Q: The target is F(420)H(2) dehydrogenase subunit C from Methanomassiliicoccales.

Target sequence: MKVIIYDKPDRSVEEVAGAIRSKFPNAEIATAPNRMVMKVKREEFLDVCTFMKDEMSFEHNSCVTPVDYMDHFTVVYHISSWANHIWAEVQVDLPRDDPTVDSVTPLWGGANWHEREAFDLMGVVFKGHPDLRRIMLPEEFKFHPLRKDFQVGRRV

Starting minibinder: SPRRRVLDRFREELRDLLIELRERMAASGDDSLRIVVVNLDEDDDDPDNPAFVIVMGPDHMTFHPGPNADPEEARQYREIFEEVLAELQ

A model of the two together, with the target as the first chain:
């Protein structure tokens, strides 16, 4: 059993959100205790994620979830900073007729399989992904830390 | 069975961990949440793929399966977590 303990946050969620807004004024950011929900334009997405990883200690990507709306796709990225005790959701809207976004595999190696899964489910193309091929769809499992009423999957 | 031995060992290590976490929080006097990232496999060096996470407050702990955890294994580890937590109360 290997254990890492983060005793207290290095930065508040408001400090982190402030830093992101300062560098990316077009990013839409809503905060709650230990949580951020962000909407980022496709053209800035990789730059925003790079800043979050390199400067704000977001070392973990747990999920890449495509959502099909009638007129567009939204890709939802779940990334975490355990050093800051922040769970972030980063949303990117993609046009339905060109559902492409830069891959985050250069930032988070775990994203490789998440992005392949999203490609299989919805046909979202991740530019720069080293091996974007169809695979069998695994069961999706969402990680939702910090809720005192945390619920395991809707189909338990 | 081999699987039973794995789960028995997990239970013992988890009990020791939960005791240590409570002592650490009590000694600190700080009520901030603690985030405890746990990896079980000797070959798991992916920082994005914990087996599970424990979120600990001053009077509670919660179990959160890892993003790629096998659902049956996660259920077994959660059950053991809840049992050990109950024993320590």
């Amino acid at each position: 059993m290997k254990v890492i303990i983060y005793d207290k946050p290095d930065r508040s969620v408001e400090e982190v959100a402030g830093a992101i807004r300062s560098k990316f004024p077009n990013a839409e950011i809503a905060t709650a205790p230990n949580r951020m929900v962000m909407k980022v334009k496709r053209e800035e997405f990789l730059d925003v994620c790079t800043f979050m990883k390199d400067e704000m200690s977001f070392e973990h990507n747990s999920c890449v979830t495509p959502v099909d709306y009638m007129d567009h796709f939204t890709v939802v990225y779940h990334i975490s900073s355990w050093a800051n005790h922040i769970w972030a959701e980063v949303q990117v809207d993609l046009p339905r007729d060109d559902p492409t976004v830069d891959s985050v595999t250069p930032l988070w190696g775990g994203a490789n399989w998440h992005e392949r899964e999203a490609f299989d489910l919805m046909g979202v193309v991740f530019k720069g992904h080293p091996d974007l091929r169809r695979i069998m769809l695994p069961e999706e499992f969402k990680f939702h830390p910090l809720r005192k009423d945390f619920q395991v999957g809707r189909r338990v | 069975s081999p699987r039973r031995r794995v789960l028995d060992r997990f239970r013992e290590e988890l009990r020791d961990l939960l005791i240590e976490l409570r002592e650490r929080m009590a000694a600190s006097g700080d009520d901030s949440l603690r985030i405890v990232v746990v990896n079980l496999d000797e070959d798991d060096d992916d920082p994005d793929n914990p087996a599970f996470v424990i979120v600990m407050g001053p009077d509670h702990m919660t179990f959160h399966p890892g993003p790629n955890a096998d659902p049956e294994e996660a259920r077994q580890y959660r059950e053991i977590f809840e049992e050990v937590l109950a024993e320590l109360q």

A: All structures and outcomes here are computed rather than measured, with each edit judged by comparing predicted interfaces.

Q: What does E42P do to the starting binder?

A: It scores about level with the start, which remains the current lead. The loop glutamate only grazes target K2, and proline makes no lasting contact, so there seems to be little to lose.

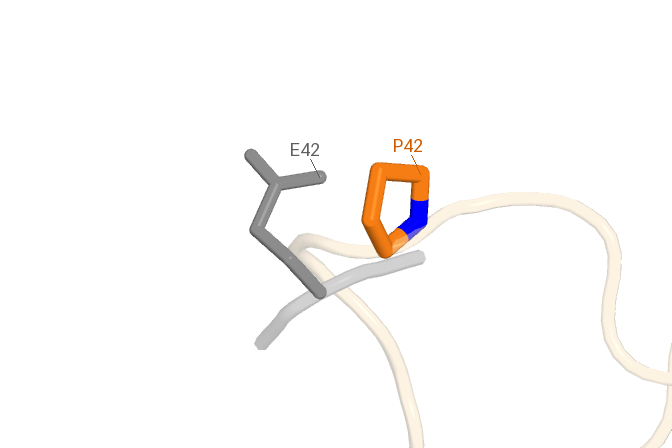
E42P, with no target residue near enough to draw; close-ups show the old side chain in gray, the new in orange and target residues in blue. Only one of the repeated predictions is pictured each time, with dashes for its possible hydrogen bonds; a bond that most other predictions lack is treated as absent in the text.

Q: What about V37M together with L40I?

A: This variant is a poorer predicted binder and is dropped. In the binder's first strand, V37 forms a backbone hydrogen bond with target I4 and rests against Y6 and W82, while binder loop residue L40 touches target M1. The variant cannot be placed reliably on the target, so its contacts are unknown and neither edit can be singled out.

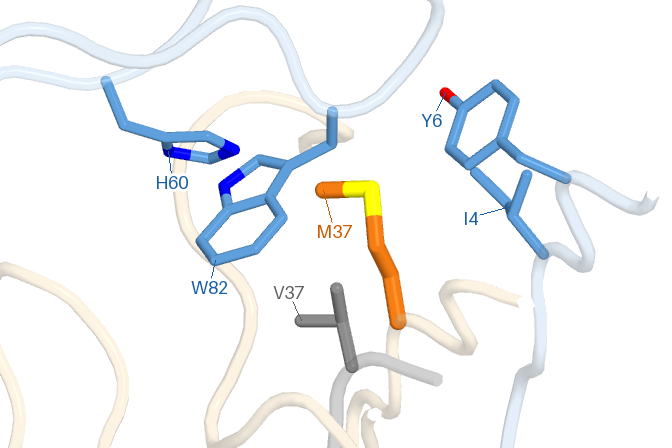
V37M with target I4, Y6, H60 and W82.

Q: And R34I, in the first strand?

A: It is computed to be favorable and becomes the current lead. Arginine makes a salt bridge with target D7 and a hydrogen bond to its backbone; isoleucine simply leans against D7. Binder P47 gains contacts with target E59 and W82, though some packing on target Y6 and W82 is lost. Isoleucine's preference for strands may outweigh an exposed salt bridge.

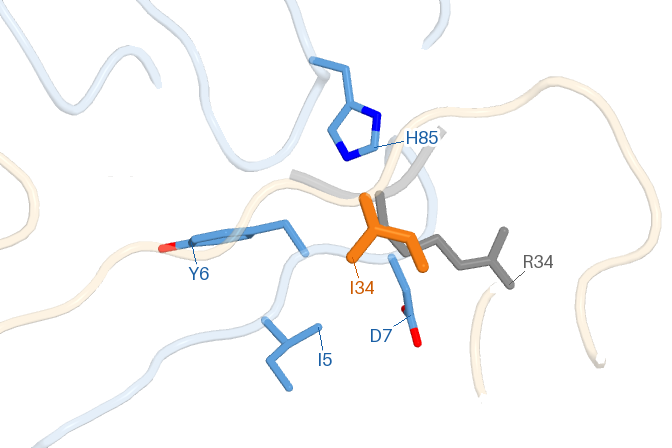
R34I with target I5, Y6, D7 and H85.

Q: How does V36A fare in the same strand?

A: It scores above the current lead and replaces it, keeping R34I. Valine sits against target I5, whereas alanine only brushes V3, I4 and I5. Binder V38 now reaches target V3, so the smaller side chain may let the strands settle together.

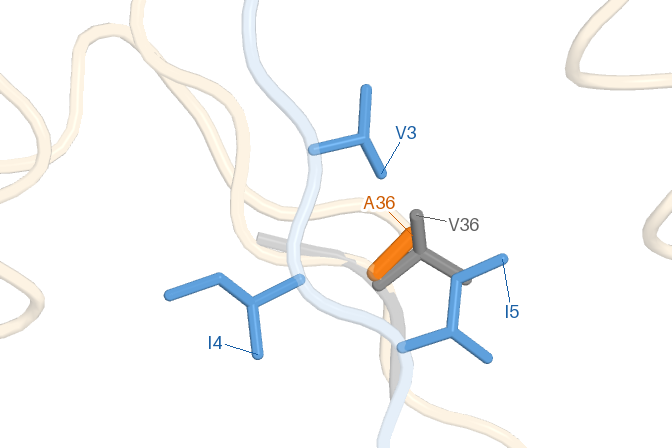
V36A with target V3, I4 and I5.

Q: What happens with S32T, in the loop before that strand?

A: The edit is computed to be unfavorable and is left behind. Serine has no persistent contact, and threonine just skims target D7. Binder P47 and D48 lose hydrogen bonds to target W82 and H60, but the local contacts do not explain why.

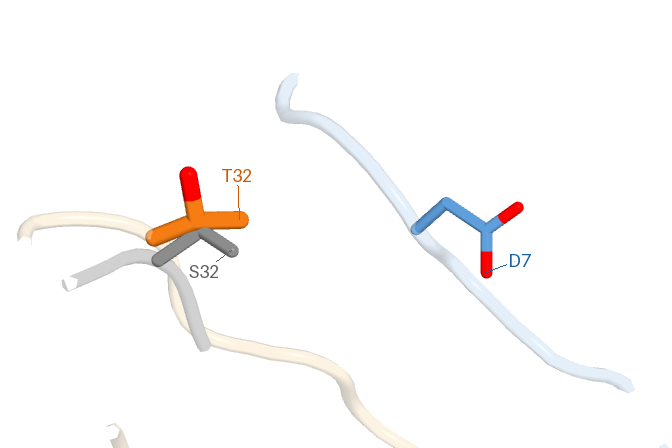
S32T with target D7.

Q: What about V37I?

A: It scores far below the current lead, so valine stays. Isoleucine keeps the backbone bond to target I4 and the contacts with Y6 and W82, but binder P47 loses touch with target E59 and W82. The space beside those aromatic rings may be too tight for an extra carbon, which would also fit the variant containing V37M.

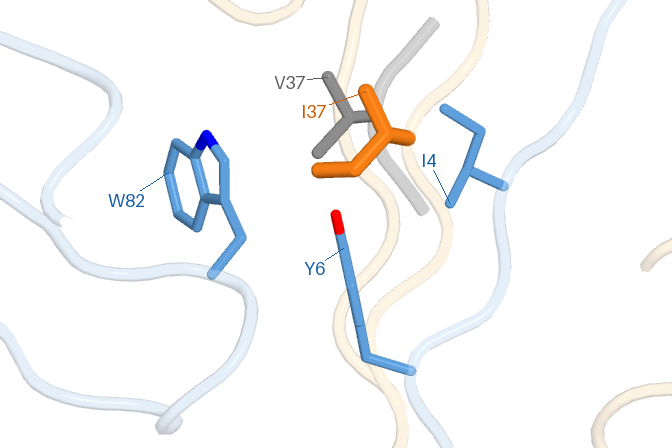
V37I with target I4, Y6 and W82.

Q: And the loop edits N68F and A69V together?

A: This variant is a far better predicted binder, and both edits join the current lead. Asparagine hardly reaches target G110, while phenylalanine lies against G110, W113 and H114 in a target helix. Binder position 69 makes no consistent contact before or after. Binder L40 also gains a backbone bond with target M1. Burying a ring against the exposed glycine and its aromatic neighbors is a plausible cause, but neither edit is tested alone.

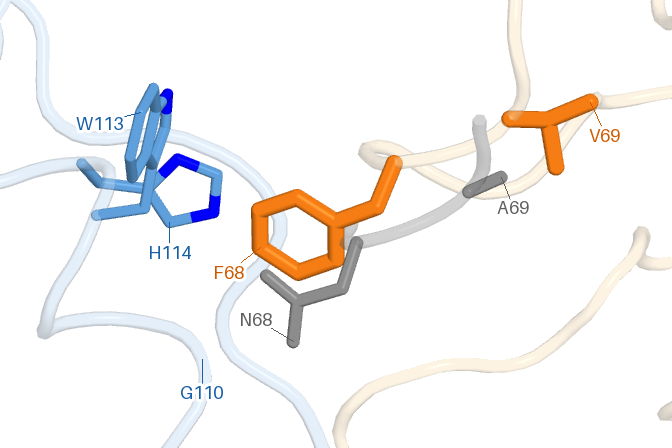
N68F and A69V with target G110, W113 and H114.

Q: What does L33I do?

A: It scores below the current lead and is not kept. The loop leucine rests on target W87. Isoleucine gives that up for glancing contacts with target Y6, D7, N34 and H85. Although equally hydrophobic, it branches closer to the backbone and may lack the shape to reach the tryptophan.

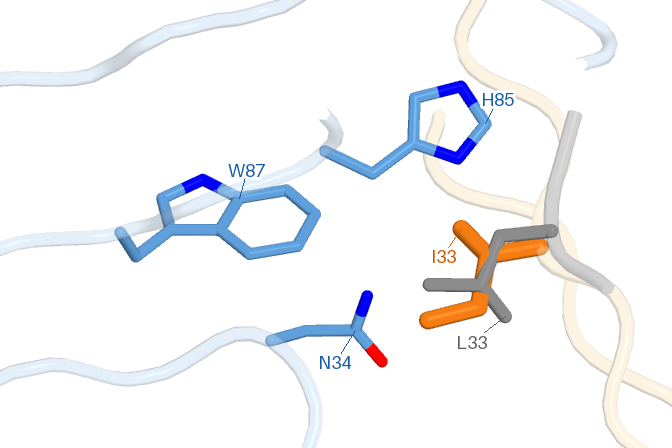
L33I with target N34, H85 and W87.

Q: What if S32T is combined with L33P?

A: The pair is computed to be strongly unfavorable and is discarded. Serine now grazes target D7, and threonine adds only faint contacts with P9 and H85. Proline trades leucine's packing against target W87 for a backbone hydrogen bond to H85. That trade may be costly, though this variant cannot separate the two edits.

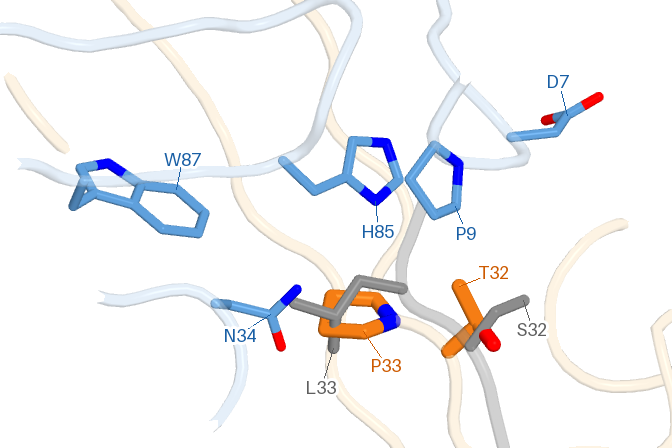
S32T and L33P with target D7, P9, N34, H85 and W87.

Q: How about V55M, in the binder's second strand?

A: It is a much poorer predicted binder, so V55 remains. Both side chains touch target W87, but with methionine, binder I35 loses target Y6 and binder L40 loses its backbone bond with target M1. The longer side chain may nudge the binder's sheet out of position.

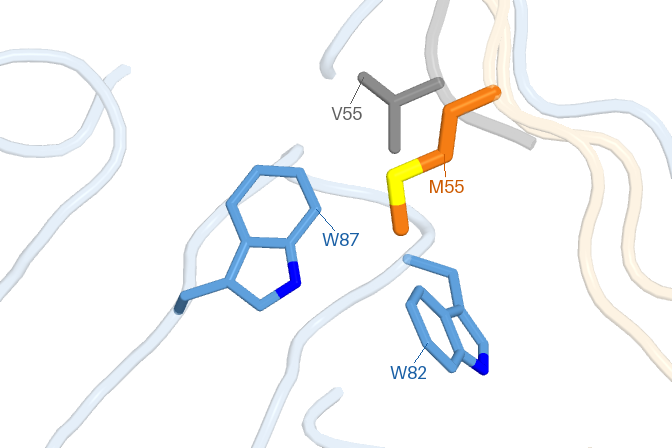
V55M with target W82 and W87.

Q: And L33S?

A: It scores well below the current lead, which stands. Serine makes a backbone hydrogen bond to target H85 but leaves W87, and binder I35 loses contact with target Y6. A small polar residue probably cannot replace leucine's hydrophobic cover over the tryptophan.

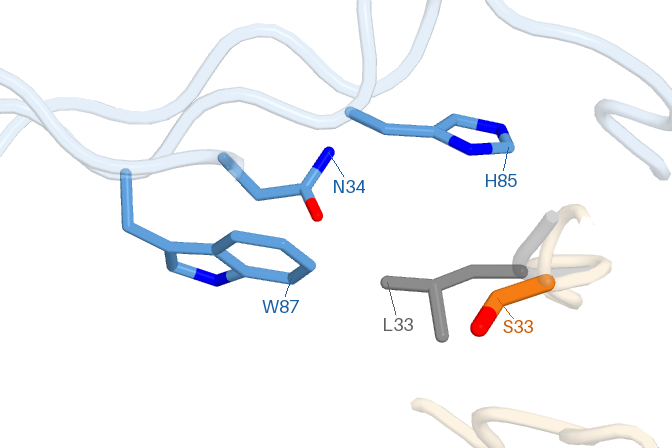
L33S with target N34, H85 and W87.

Q: What comes of E13D with D45N?

A: Together they are computed to be unfavorable, and neither is carried forward. In the binder's first helix, E13 touches target M1 and hydrogen bonds to its backbone; the shorter aspartate keeps the touch but loses the bond. Binder loop residue D45 forms a salt bridge with target K2, which neutral asparagine scarcely contacts. Either loss, or both, could be responsible.

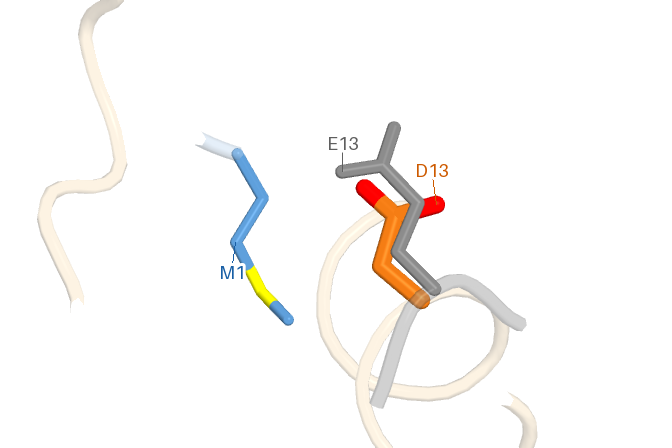
E13D with target M1.

Q: What does L33P do on its own?

A: It is a far poorer predicted binder and is set aside. Proline again bonds through its backbone to target H85 and gives up W87, so S32T is not needed for a large drop. Every replacement for binder L33 loses W87, which suggests that this contact matters.

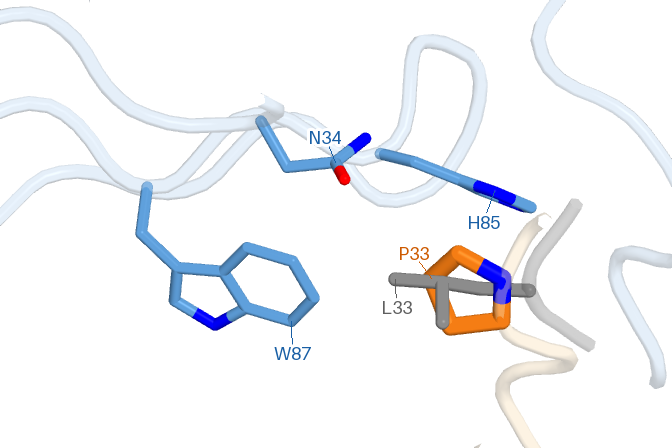
L33P with target N34, H85 and W87.

Q: What about V38Y, in the first strand?

A: The variant scores far below the current lead, so valine is retained. Tyrosine contacts target M1 and V3 just as valine does, but binder E13 and L40 both lose their hydrogen bonds to the backbone of M1. The bulky ring may push the target's N-terminus aside.

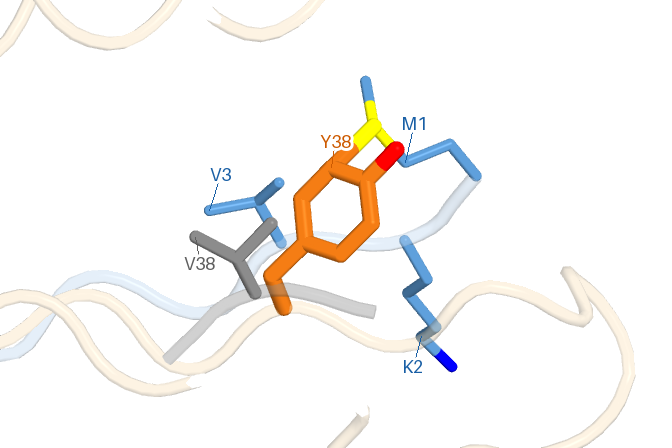
V38Y with target M1, K2 and V3.

Q: And P67L?

A: It is computed to be unfavorable and is not adopted. The loop proline sits against target H60, and leucine reaches both H60 and S62. However, binder P47 and P50 lose their contacts with H60, and other hydrogen bonds rearrange. Proline's rigidity may help position the neighboring F68.

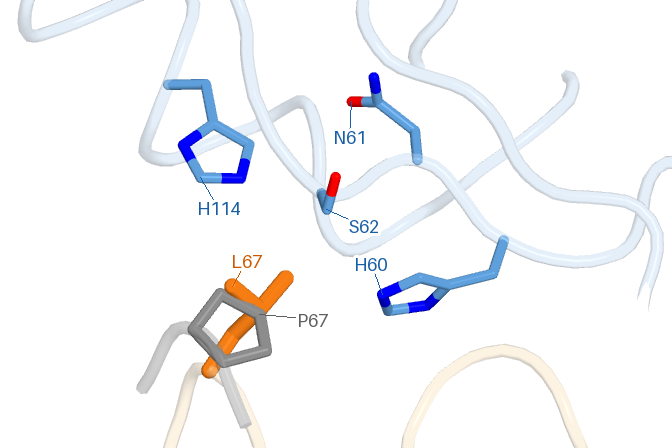
P67L with target H60, N61, S62 and H114.

Q: Which design comes out best overall?

A: The one carrying R34I, V36A, N68F and A69V. It is a far better predicted binder than the start, and its interface is modelled with confidence.

Final sequence: SPRRRVLDRFREELRDLLIELRERMAASGDDSLIIAVVNLDEDDDDPDNPAFVIVMGPDHMTFHPGPFVDPEEARQYREIFEEVLAELQ

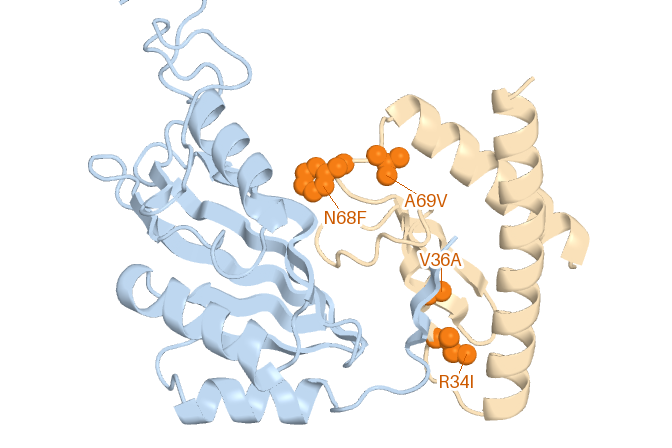
The final complex, with the target in pale blue, the binder in pale orange and the changed side chains as orange spheres.

Q: What does this target want from a binder?

A: The predictions favor a strand paired with the target's N-terminal stretch, with binder I35, V37, N39 and L40 making backbone bonds to target Y6, I4, K2 and M1. Along that strand they favor isoleucine over arginine at 34, a small alanine at 36, and compact valines at 37 and 38.

The target's aromatic residues appear to want closely fitted hydrophobic partners: binder I35, V37 and V53 for W82, and L33, I35 and V55 for W87. The best design also lays binder F68, introduced with V69, against target G110, W113 and H114, and keeps P67 beside target H60. It retains the acidic E13 and D45 for target M1 and K2, and R24 for target D7.

The predictions argue against extra bulk at binder positions 37, 38 and 55, threonine at 32, leucine at 67, shortening E13 while neutralizing D45, and replacements for L33 that let go of target W87.